Designing a Minibinder for an Archaeal MoaD Family Protein

How do you hold on to a surface that is partly greasy strand and partly glycine-rich tail? Exposed hydrophobic side chains need covering, while nearby charges and backbone groups need partners or water. That is the problem posed by our target, a MoaD family protein from Archaea.

Here is the target: MRVKVQLFATLRRFGKEFEVEGNSLEEILKKLAERLGEEFYREIFDENGKIRSDRIITVDGRNIKDERPKLKEGSVIAIFPPIAGG

And here is our helical starting binder: SSEELKRIARIMQKKLNNFVKKVQENYEEMSDEDLEKMKKKAIRQVKKFVKEELEENEDSDDEFKRRVKKLGEDFPEIANDFIEFNKKRKKKQQ

Co-folded model of the target and the binder:
């Protein structure tokens, strides 16, 4: 599936929008981190390689905390940073 | 202190998460004007919270105060982007 990843607020320092091909949210975000580098990786993934639970991430407008993401061709993933840069 | 800053940040994140949930639950029924009003109310509440925290921590050092103010600036930035993102999604659904 080819999807769009949109970055918001302070994450826009890495770019606003990317097209990425993948079959899961984790695969897509790992591929994007390979392109964008270690600083972006640390924004998204914790020290155990898991997507950080304190990020607001939506798939087609639905928060991944509320339901399992359903990716399809042309899906839009939106990522917002946390409050408190710590 | 570092622990006070962490507590304030967690409260601010919770406020953001609640705002996001309210928008997501209601955006299909809300006009763009309604979304703006919800955003402005949330930002007003956060500004009040930050003011109160700065008053309660008046004796804290300048770096602590700067970071608390920064948290108060981060919330509107994220809220603005989130609202604009949802406005665009509404238009695509029509």
């Amino acid at each position: 599936m080819r999807v769009k990843v949109q970055l918001f607020a302070t994450l826009r320092r890495f770019g606003k929008e990317f097209e990425v091909e993948g079959n899961s949210l984790e695969e897509i975000l790992k591929k994007l981190a390979e392109r964008l580098g270690e600083e972006f990786y640390r924004e998204i993934f914790d020290e155990n390689g898991k997507i950080r639970s304190d990020r607001i991430i939506t798939v087609d407008g639905r928060n991944i905390k509320d339901e399992r993401p359903k990716l399809k061709e042309g899906s839009v993933i939106a990522i917002f940073p946390p409050i408190a840069g710590g | 202190s570092s622990e006070e800053l962490k507590r304030i940040a967690r409260i601010m994140q919770k406020k953001l998460n609640n705002f996001v949930k309210k928008v997501q639950e209601n955006y299909e029924e809300m006009s763009d004007e309604d979304l703006e009003k919800m955003k402005k109310k949330a930002i007003r509440q956060v500004k009040k919270f930050v003011k109160e925290e700065l008053e309660e921590n008046e004796d804290s050092d300048d770096e602590f105060k700067r970071r608390v103010k920064k948290l108060g600036e981060d919330f509107p930035e994220i809220a603005n982007d989130f609202i604009e993102f949802n406005k665009k999604r509404k238009k695509k659904q029509q």

Every structure is a model, and every gain, loss or tie is computed rather than measured. Each trial modifies the best design so far, and swaps are always in the binder.

1. We begin with Ser60Ala, at a loop residue with no steady target contact. The variant is predicted to bind about equally. Alanine makes no contact either, so we keep the starting design.

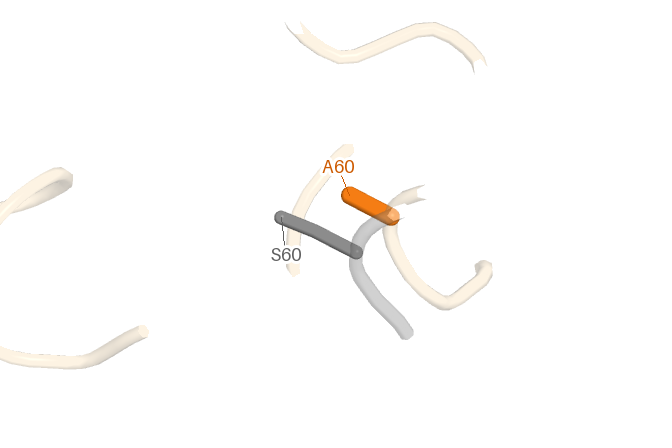
Ser60Ala, with no target residue near enough to draw; close-ups show old side chains gray, new ones orange and target residues blue. Here and below, any dashes link polar atoms that lie close in one sampled model; only those that persist from model to model count as bonds in the text.

2. Asn86Met changes a helix 3 residue that also lacks a steady contact. With it, the binder is expected to bind more avidly. Methionine only grazes the target's Gly61, and binder Arg89 stops packing there, so the contacts hardly explain the gain. We carry Met86 forward.

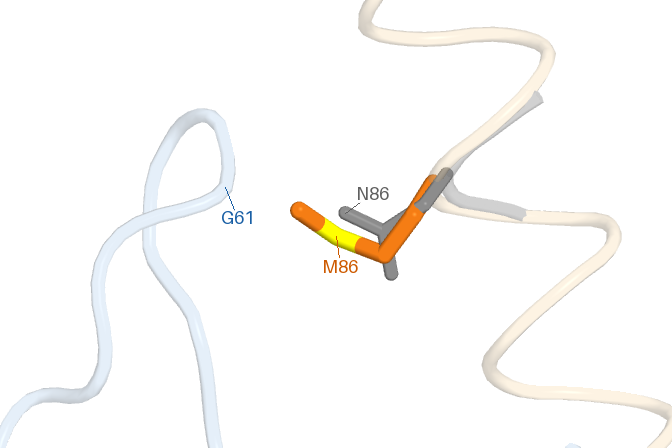
Asn86Met beside target Gly61.

3. Next come Glu77Tyr and Phe85Leu in helix 3. The glutamate touches target Ala9; the phenylalanine, target Phe8, Ala78 and Phe80. The model would expect unaltered binding. Tyrosine adds packing on target Thr10 and a hydrogen bond to target Arg12, while leucine loses Ala78. These may offset each other; neither stays.

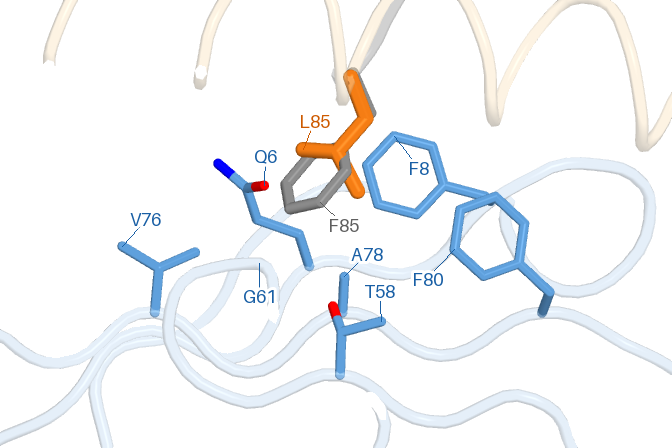
Phe85Leu near target Phe8, Ala78 and Phe80.

4. Met86Trp replaces the methionine grazing target Gly61. This variant is predicted to bind far worse. Tryptophan does pack on Gly61, but perhaps a spot that accepts a flexible chain cannot comfortably house a rigid double ring. Met86 stays.

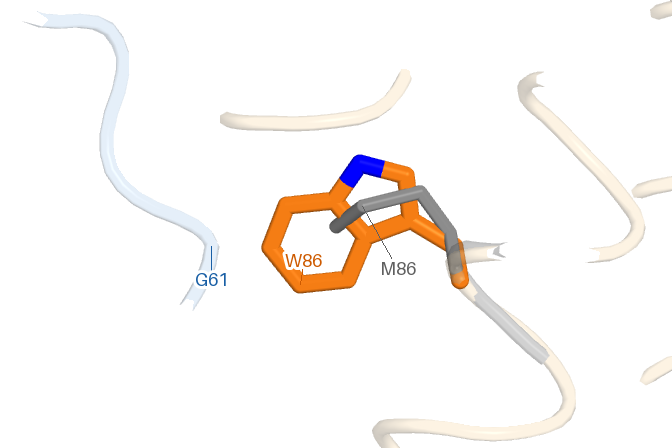
Met86Trp beside target Gly61.

5. Now take Leu16Phe and Asp74Tyr. Leu16, in helix 1, rests on target Ile56 and Ile83; Asp74, in helix 3, hydrogen-bonds to the backbone of target Gly85. The binder is expected to bind much less avidly. Phenylalanine keeps both partners, while tyrosine trades the hydrogen bond for packing on target Thr10 and Ile83. Binder Arg89 gains a salt bridge, but Leu71 and Glu77 lose contacts. Two added rings may crowd the interface, and we drop both.

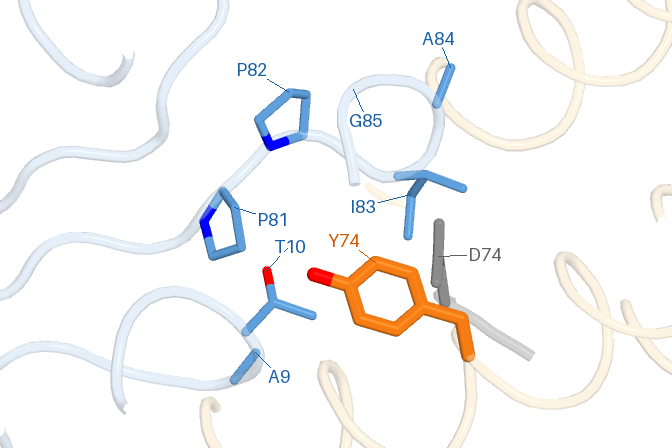
Asp74Tyr near target Thr10, Ile83 and Gly85.

6. Asp81Ser alters a helix 3 residue that touches target Phe8, hydrogen-bonds to the Ala9 backbone and forms a salt bridge with Arg12. The model would expect diminished binding. Serine packs on target Phe8 and Phe80 but makes neither polar link, probably because it is short and uncharged. We keep the aspartate.

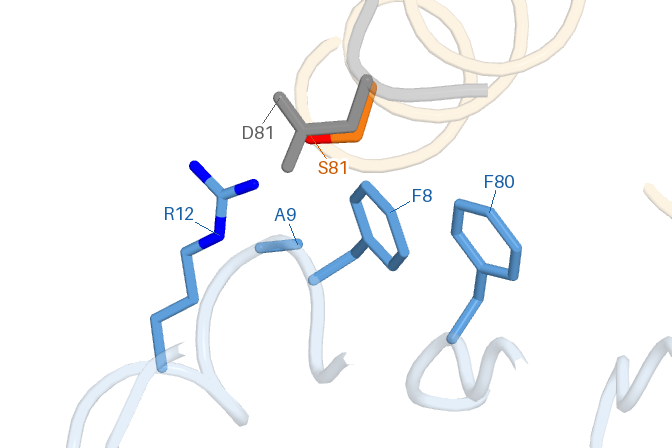
Asp81Ser with target Phe8, Ala9, Arg12 and Phe80.

7. Ile78Val and Asp81Arg change that same aspartate and a nearby isoleucine lying on target Phe80 and Pro81. The variant is predicted to bind far worse. The model cannot place it reliably, so new contacts are unknown. Arginine might repel target Arg12, and valine might cover too little. Neither is kept.

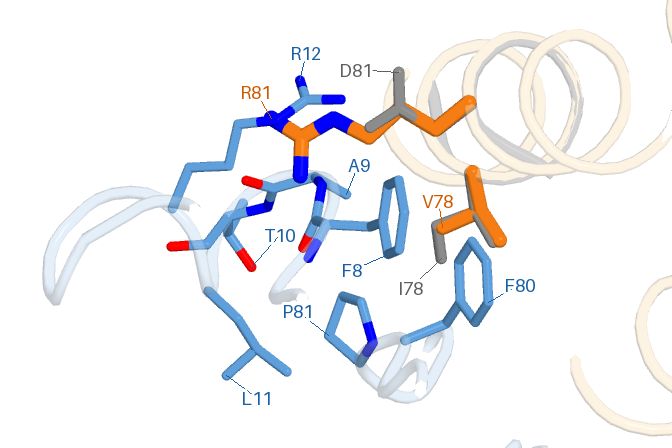
Ile78Val and Asp81Arg, laid onto the earlier design's pose, near target Arg12, Phe80 and Pro81.

8. Consider Gln13Tyr with Glu77Ala. Gln13, in helix 1, touches target Pro82 and Ile83 and hydrogen-bonds to the latter's backbone; Glu77 touches target Ala9. As modelled, the binder may well bind far less avidly. No dependable pose emerges. Losing the amide's hydrogen bond is a plausible cause, though alanine could contribute. We discard both.

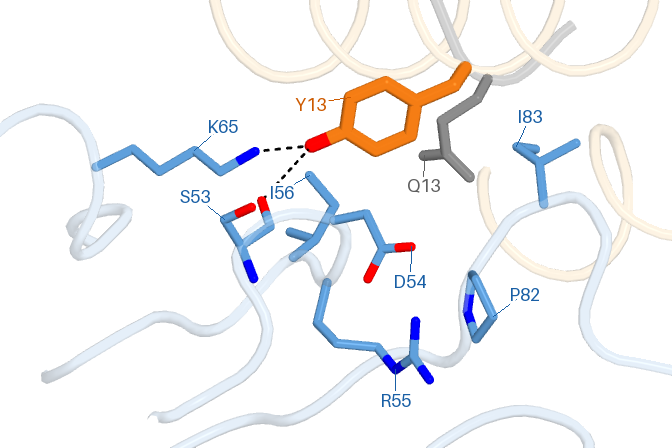
Gln13Tyr near target Ile56, Pro82 and Ile83.

9. Lys39Arg changes a helix 2 residue without steady contacts, and Phe85His changes the ring on target Phe8, Ala78 and Phe80. The model would expect essentially unaltered binding. Arginine finds no partner, and histidine keeps all three, suggesting that another flat ring can serve. The best design so far stands.

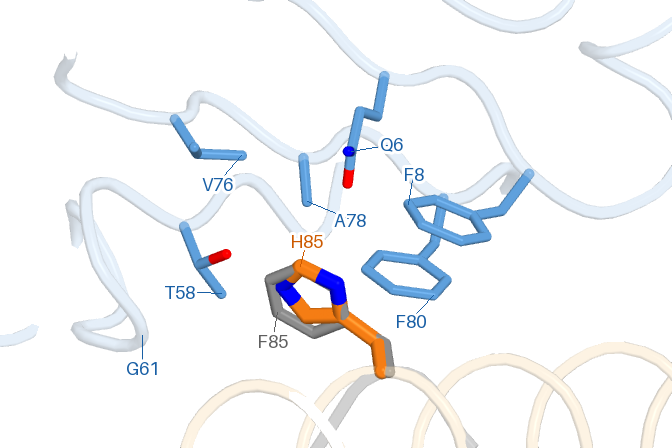
Phe85His near target Phe8, Ala78 and Phe80.

10. Phe82Leu replaces the helix 3 ring resting on target Phe80. The variant is computed to bind far worse. Leucine still touches Phe80, though binder Leu71 loses target Ala84. That seems little for such a drop; perhaps the ring stacks better or braces the binder's helices. Phe82 stays.

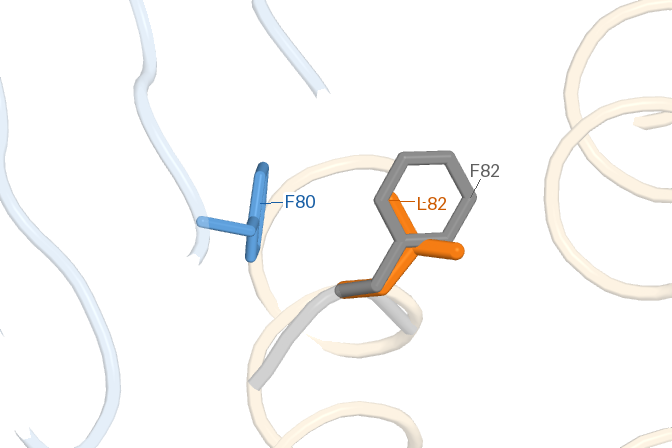
Phe82Leu beside target Phe80.

11. Met12Arg and Ile78Gln replace a helix 1 methionine on target Ile83 and the isoleucine on target Phe80 and Pro81. The binder is expected to bind much less avidly. Its placement is too uncertain to read contacts. Both swaps put polar groups against greasy surfaces, where shedding water is presumably costly. We take neither.

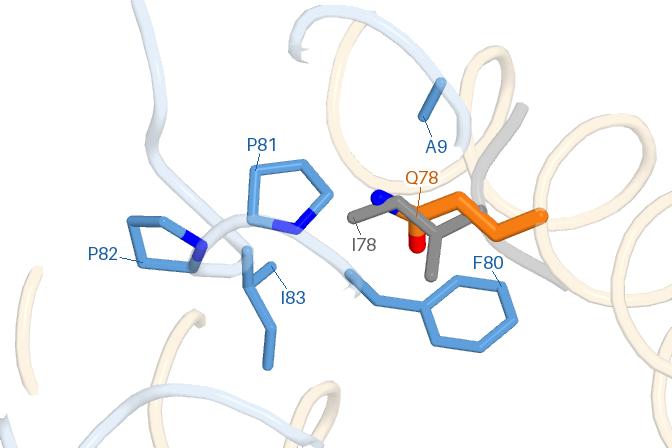
Ile78Gln near target Phe80 and Pro81.

12. Leu71Phe and Phe85Lys both sit in helix 3, where the leucine touches target Ile83 and Ala84, and the phenylalanine covers target Phe8, Ala78 and Phe80. The model would expect greatly diminished binding. It finds no trustworthy arrangement. Burying lysine's charge could be responsible, as could extra bulk at 71. Both are dropped.

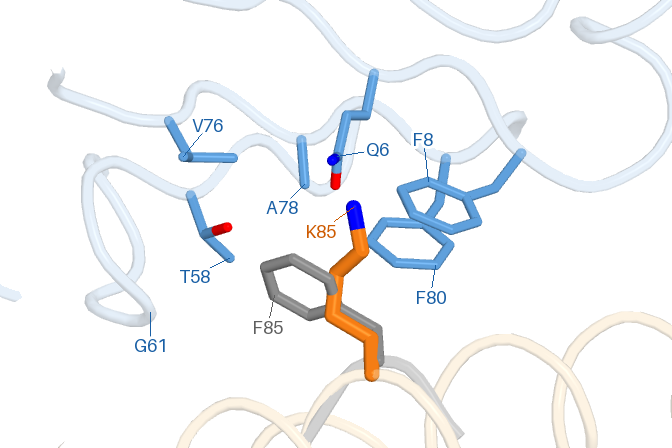
Phe85Lys, laid onto the earlier design's pose, near target Phe8, Ala78 and Phe80.

13. Ala9Val enlarges a helix 1 residue that brushes target Ile83 and Ala84. The variant is predicted to bind about equally. Valine brushes only Ile83, apparently too peripheral to matter, so alanine remains.

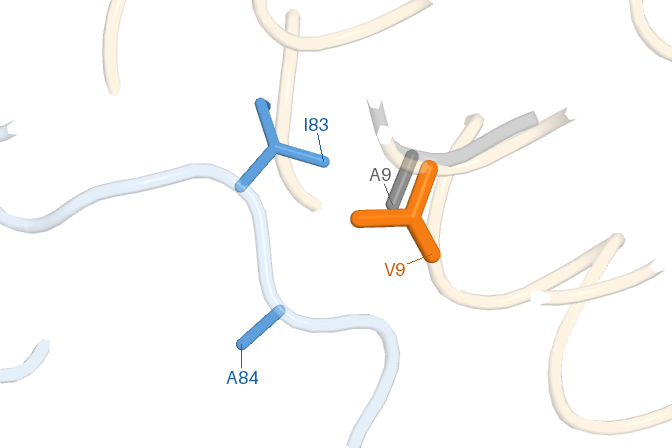
Ala9Val near target Ile83 and Ala84.

14. Leu16Val trims the residue on target Ile56 and Ile83, while Phe85Leu again removes the ring over target Phe8, Ala78 and Phe80. The binder is expected to bind less avidly. Valine reaches only Ile83 and leucine only Phe80. Binder Ile78 loses both its partners, although Glu77 gains a salt bridge to target Arg12. Thinner hydrophobic cover is the likely cost, and we keep neither swap.

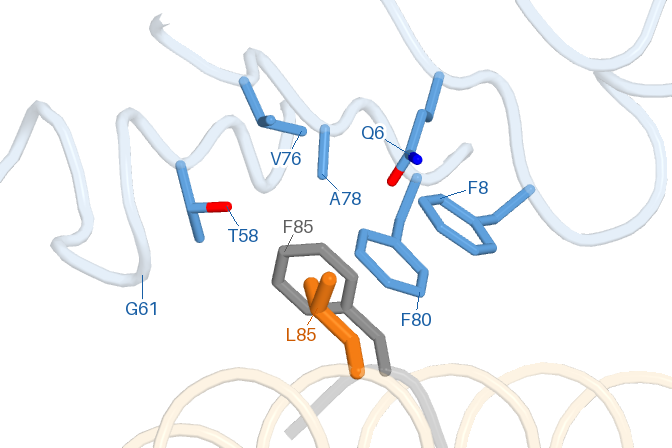
Phe85Leu near target Phe8, Ala78 and Phe80.

15. Met12Phe and Gln24Asn alter helix 1, where methionine touches target Ile83 and glutamine hydrogen-bonds to the backbone of target Gly61. The model would expect sharply diminished binding. Phenylalanine still meets Ile83; asparagine touches Gly61 without the hydrogen bond. The amide may fall short, or the ring may be too bulky. Neither goes forward.

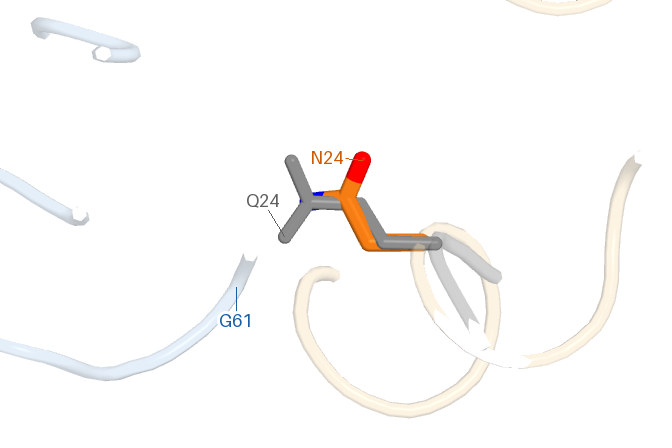
Gln24Asn beside target Gly61, with the old binder laid onto the new pose.

16. Met12Leu and Gln13Asn change two neighbors on target Ile83, of which the glutamine also bonds to its backbone and touches Pro82. The variant is predicted to bind better. Both new residues pack on Ile83, asparagine preserves the hydrogen bond while leaving Pro82, and binder Asp74 now touches Ile83 too. The fit may be snugger, though we cannot credit either swap alone. We carry both forward.

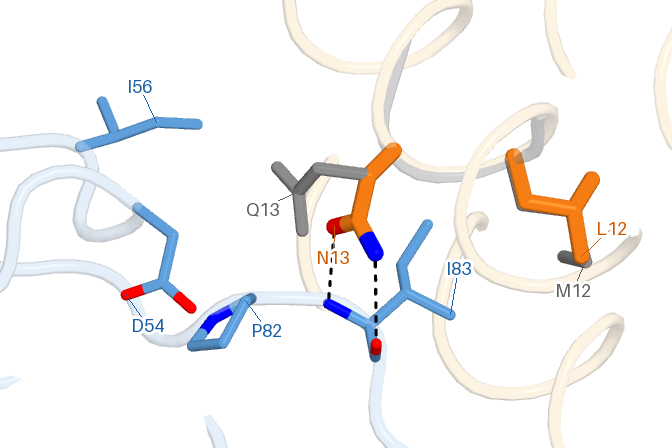
Met12Leu and Gln13Asn near target Pro82 and Ile83.

17. Gln24Asp and Asp74Gln replace two backbone partners: Gln24 bonds to target Gly61, while Asp74 bonds to target Gly85 and touches Ile83. The binder is expected to bind less avidly. Gln74 keeps Ile83 and bonds to the Ala84 backbone instead, and binder Arg67, Lys70 and Leu71 reach target Gly86. But Asp24 loses its hydrogen bond and sits near target Asp66, suggesting repulsion. The pair is set aside.

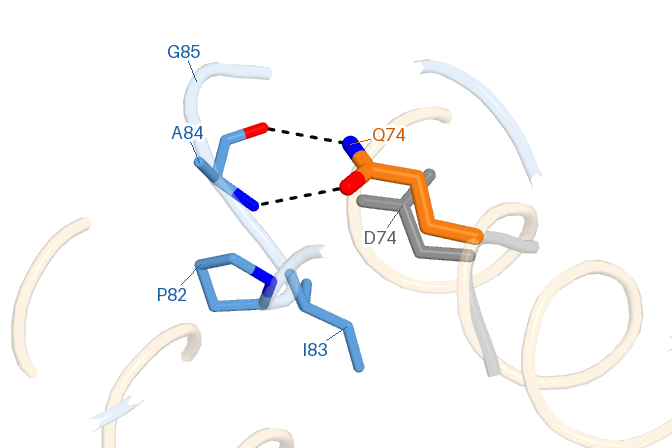
Asp74Gln near target Ile83, Ala84 and Gly85.

18. Asp74Gln, at that same contact with target Ile83 and Gly85, now comes with Arg89Met in helix 3. The arginine touches target Asp60 and Gly61 and bonds to the Asp60 backbone. The model would expect improved binding. Gln74 again bonds to the Ala84 backbone, and methionine keeps the packing without the hydrogen bond. Binder Phe85 adds target Gly61 and Val76, and Arg67 reaches target Gly86. Broader packing may explain the gain, and we keep both. The result also points toward Gln24Asp as the previous trial's liability.

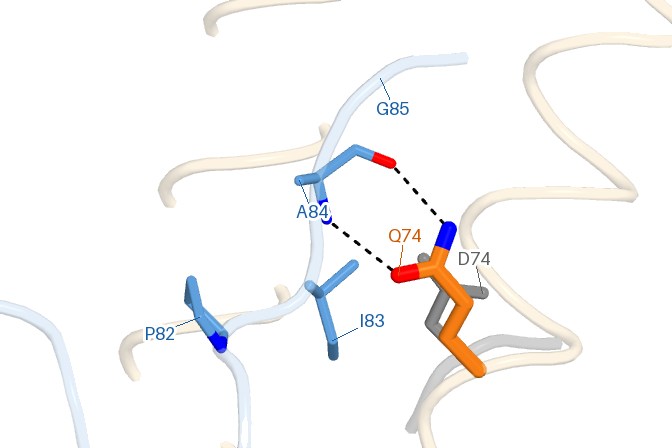
Asp74Gln beside target Pro82, Ile83, Ala84 and Gly85.

The best design overall combines Met12Leu, Gln13Asn, Asp74Gln, Asn86Met and Arg89Met. It has a confidently modelled interface and is predicted to bind far better than the start.

Its sequence is: SSEELKRIARILNKKLNNFVKKVQENYEEMSDEDLEKMKKKAIRQVKKFVKEELEENEDSDDEFKRRVKKLGEQFPEIANDFIEFMKKMKKKQQ

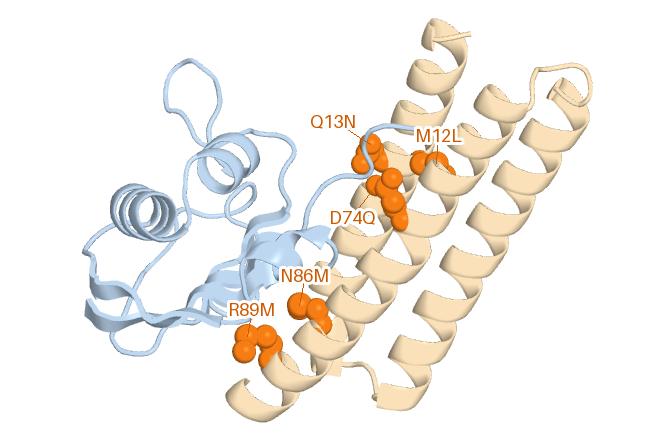
The final complex, target pale blue and binder pale orange, with side chains that differ from the start as orange spheres.

So what does this target want? The predictions favor hydrophobic cover in two places. Binder Leu12, Leu16, Leu71 and Phe75 surround the tail's Ile83, with Leu16 and Val20 covering target Ile56. Over the strands, binder Ile78, Phe82 and Phe85 cover target Phe80, and Phe85 also meets Phe8. Position 82 prefers its ring to leucine, while 85 looks more tolerant.

Around that core, the predictions favor precisely placed polar groups: binder Asp81 for target Arg12 and the Ala9 backbone, and amides at 13, 24 and 74 for the backbones of target Ile83, Gly61 and Ala84. Methionines at 86 and 89 suit the edge by target Gly61.

They disfavor tryptophan at binder position 86 and losing the acid at 81. Less certainly, since the swaps came in pairs, they warn against added rings around target Ile83, charged or strongly polar replacements in the greasy core, and an acid facing target Asp66.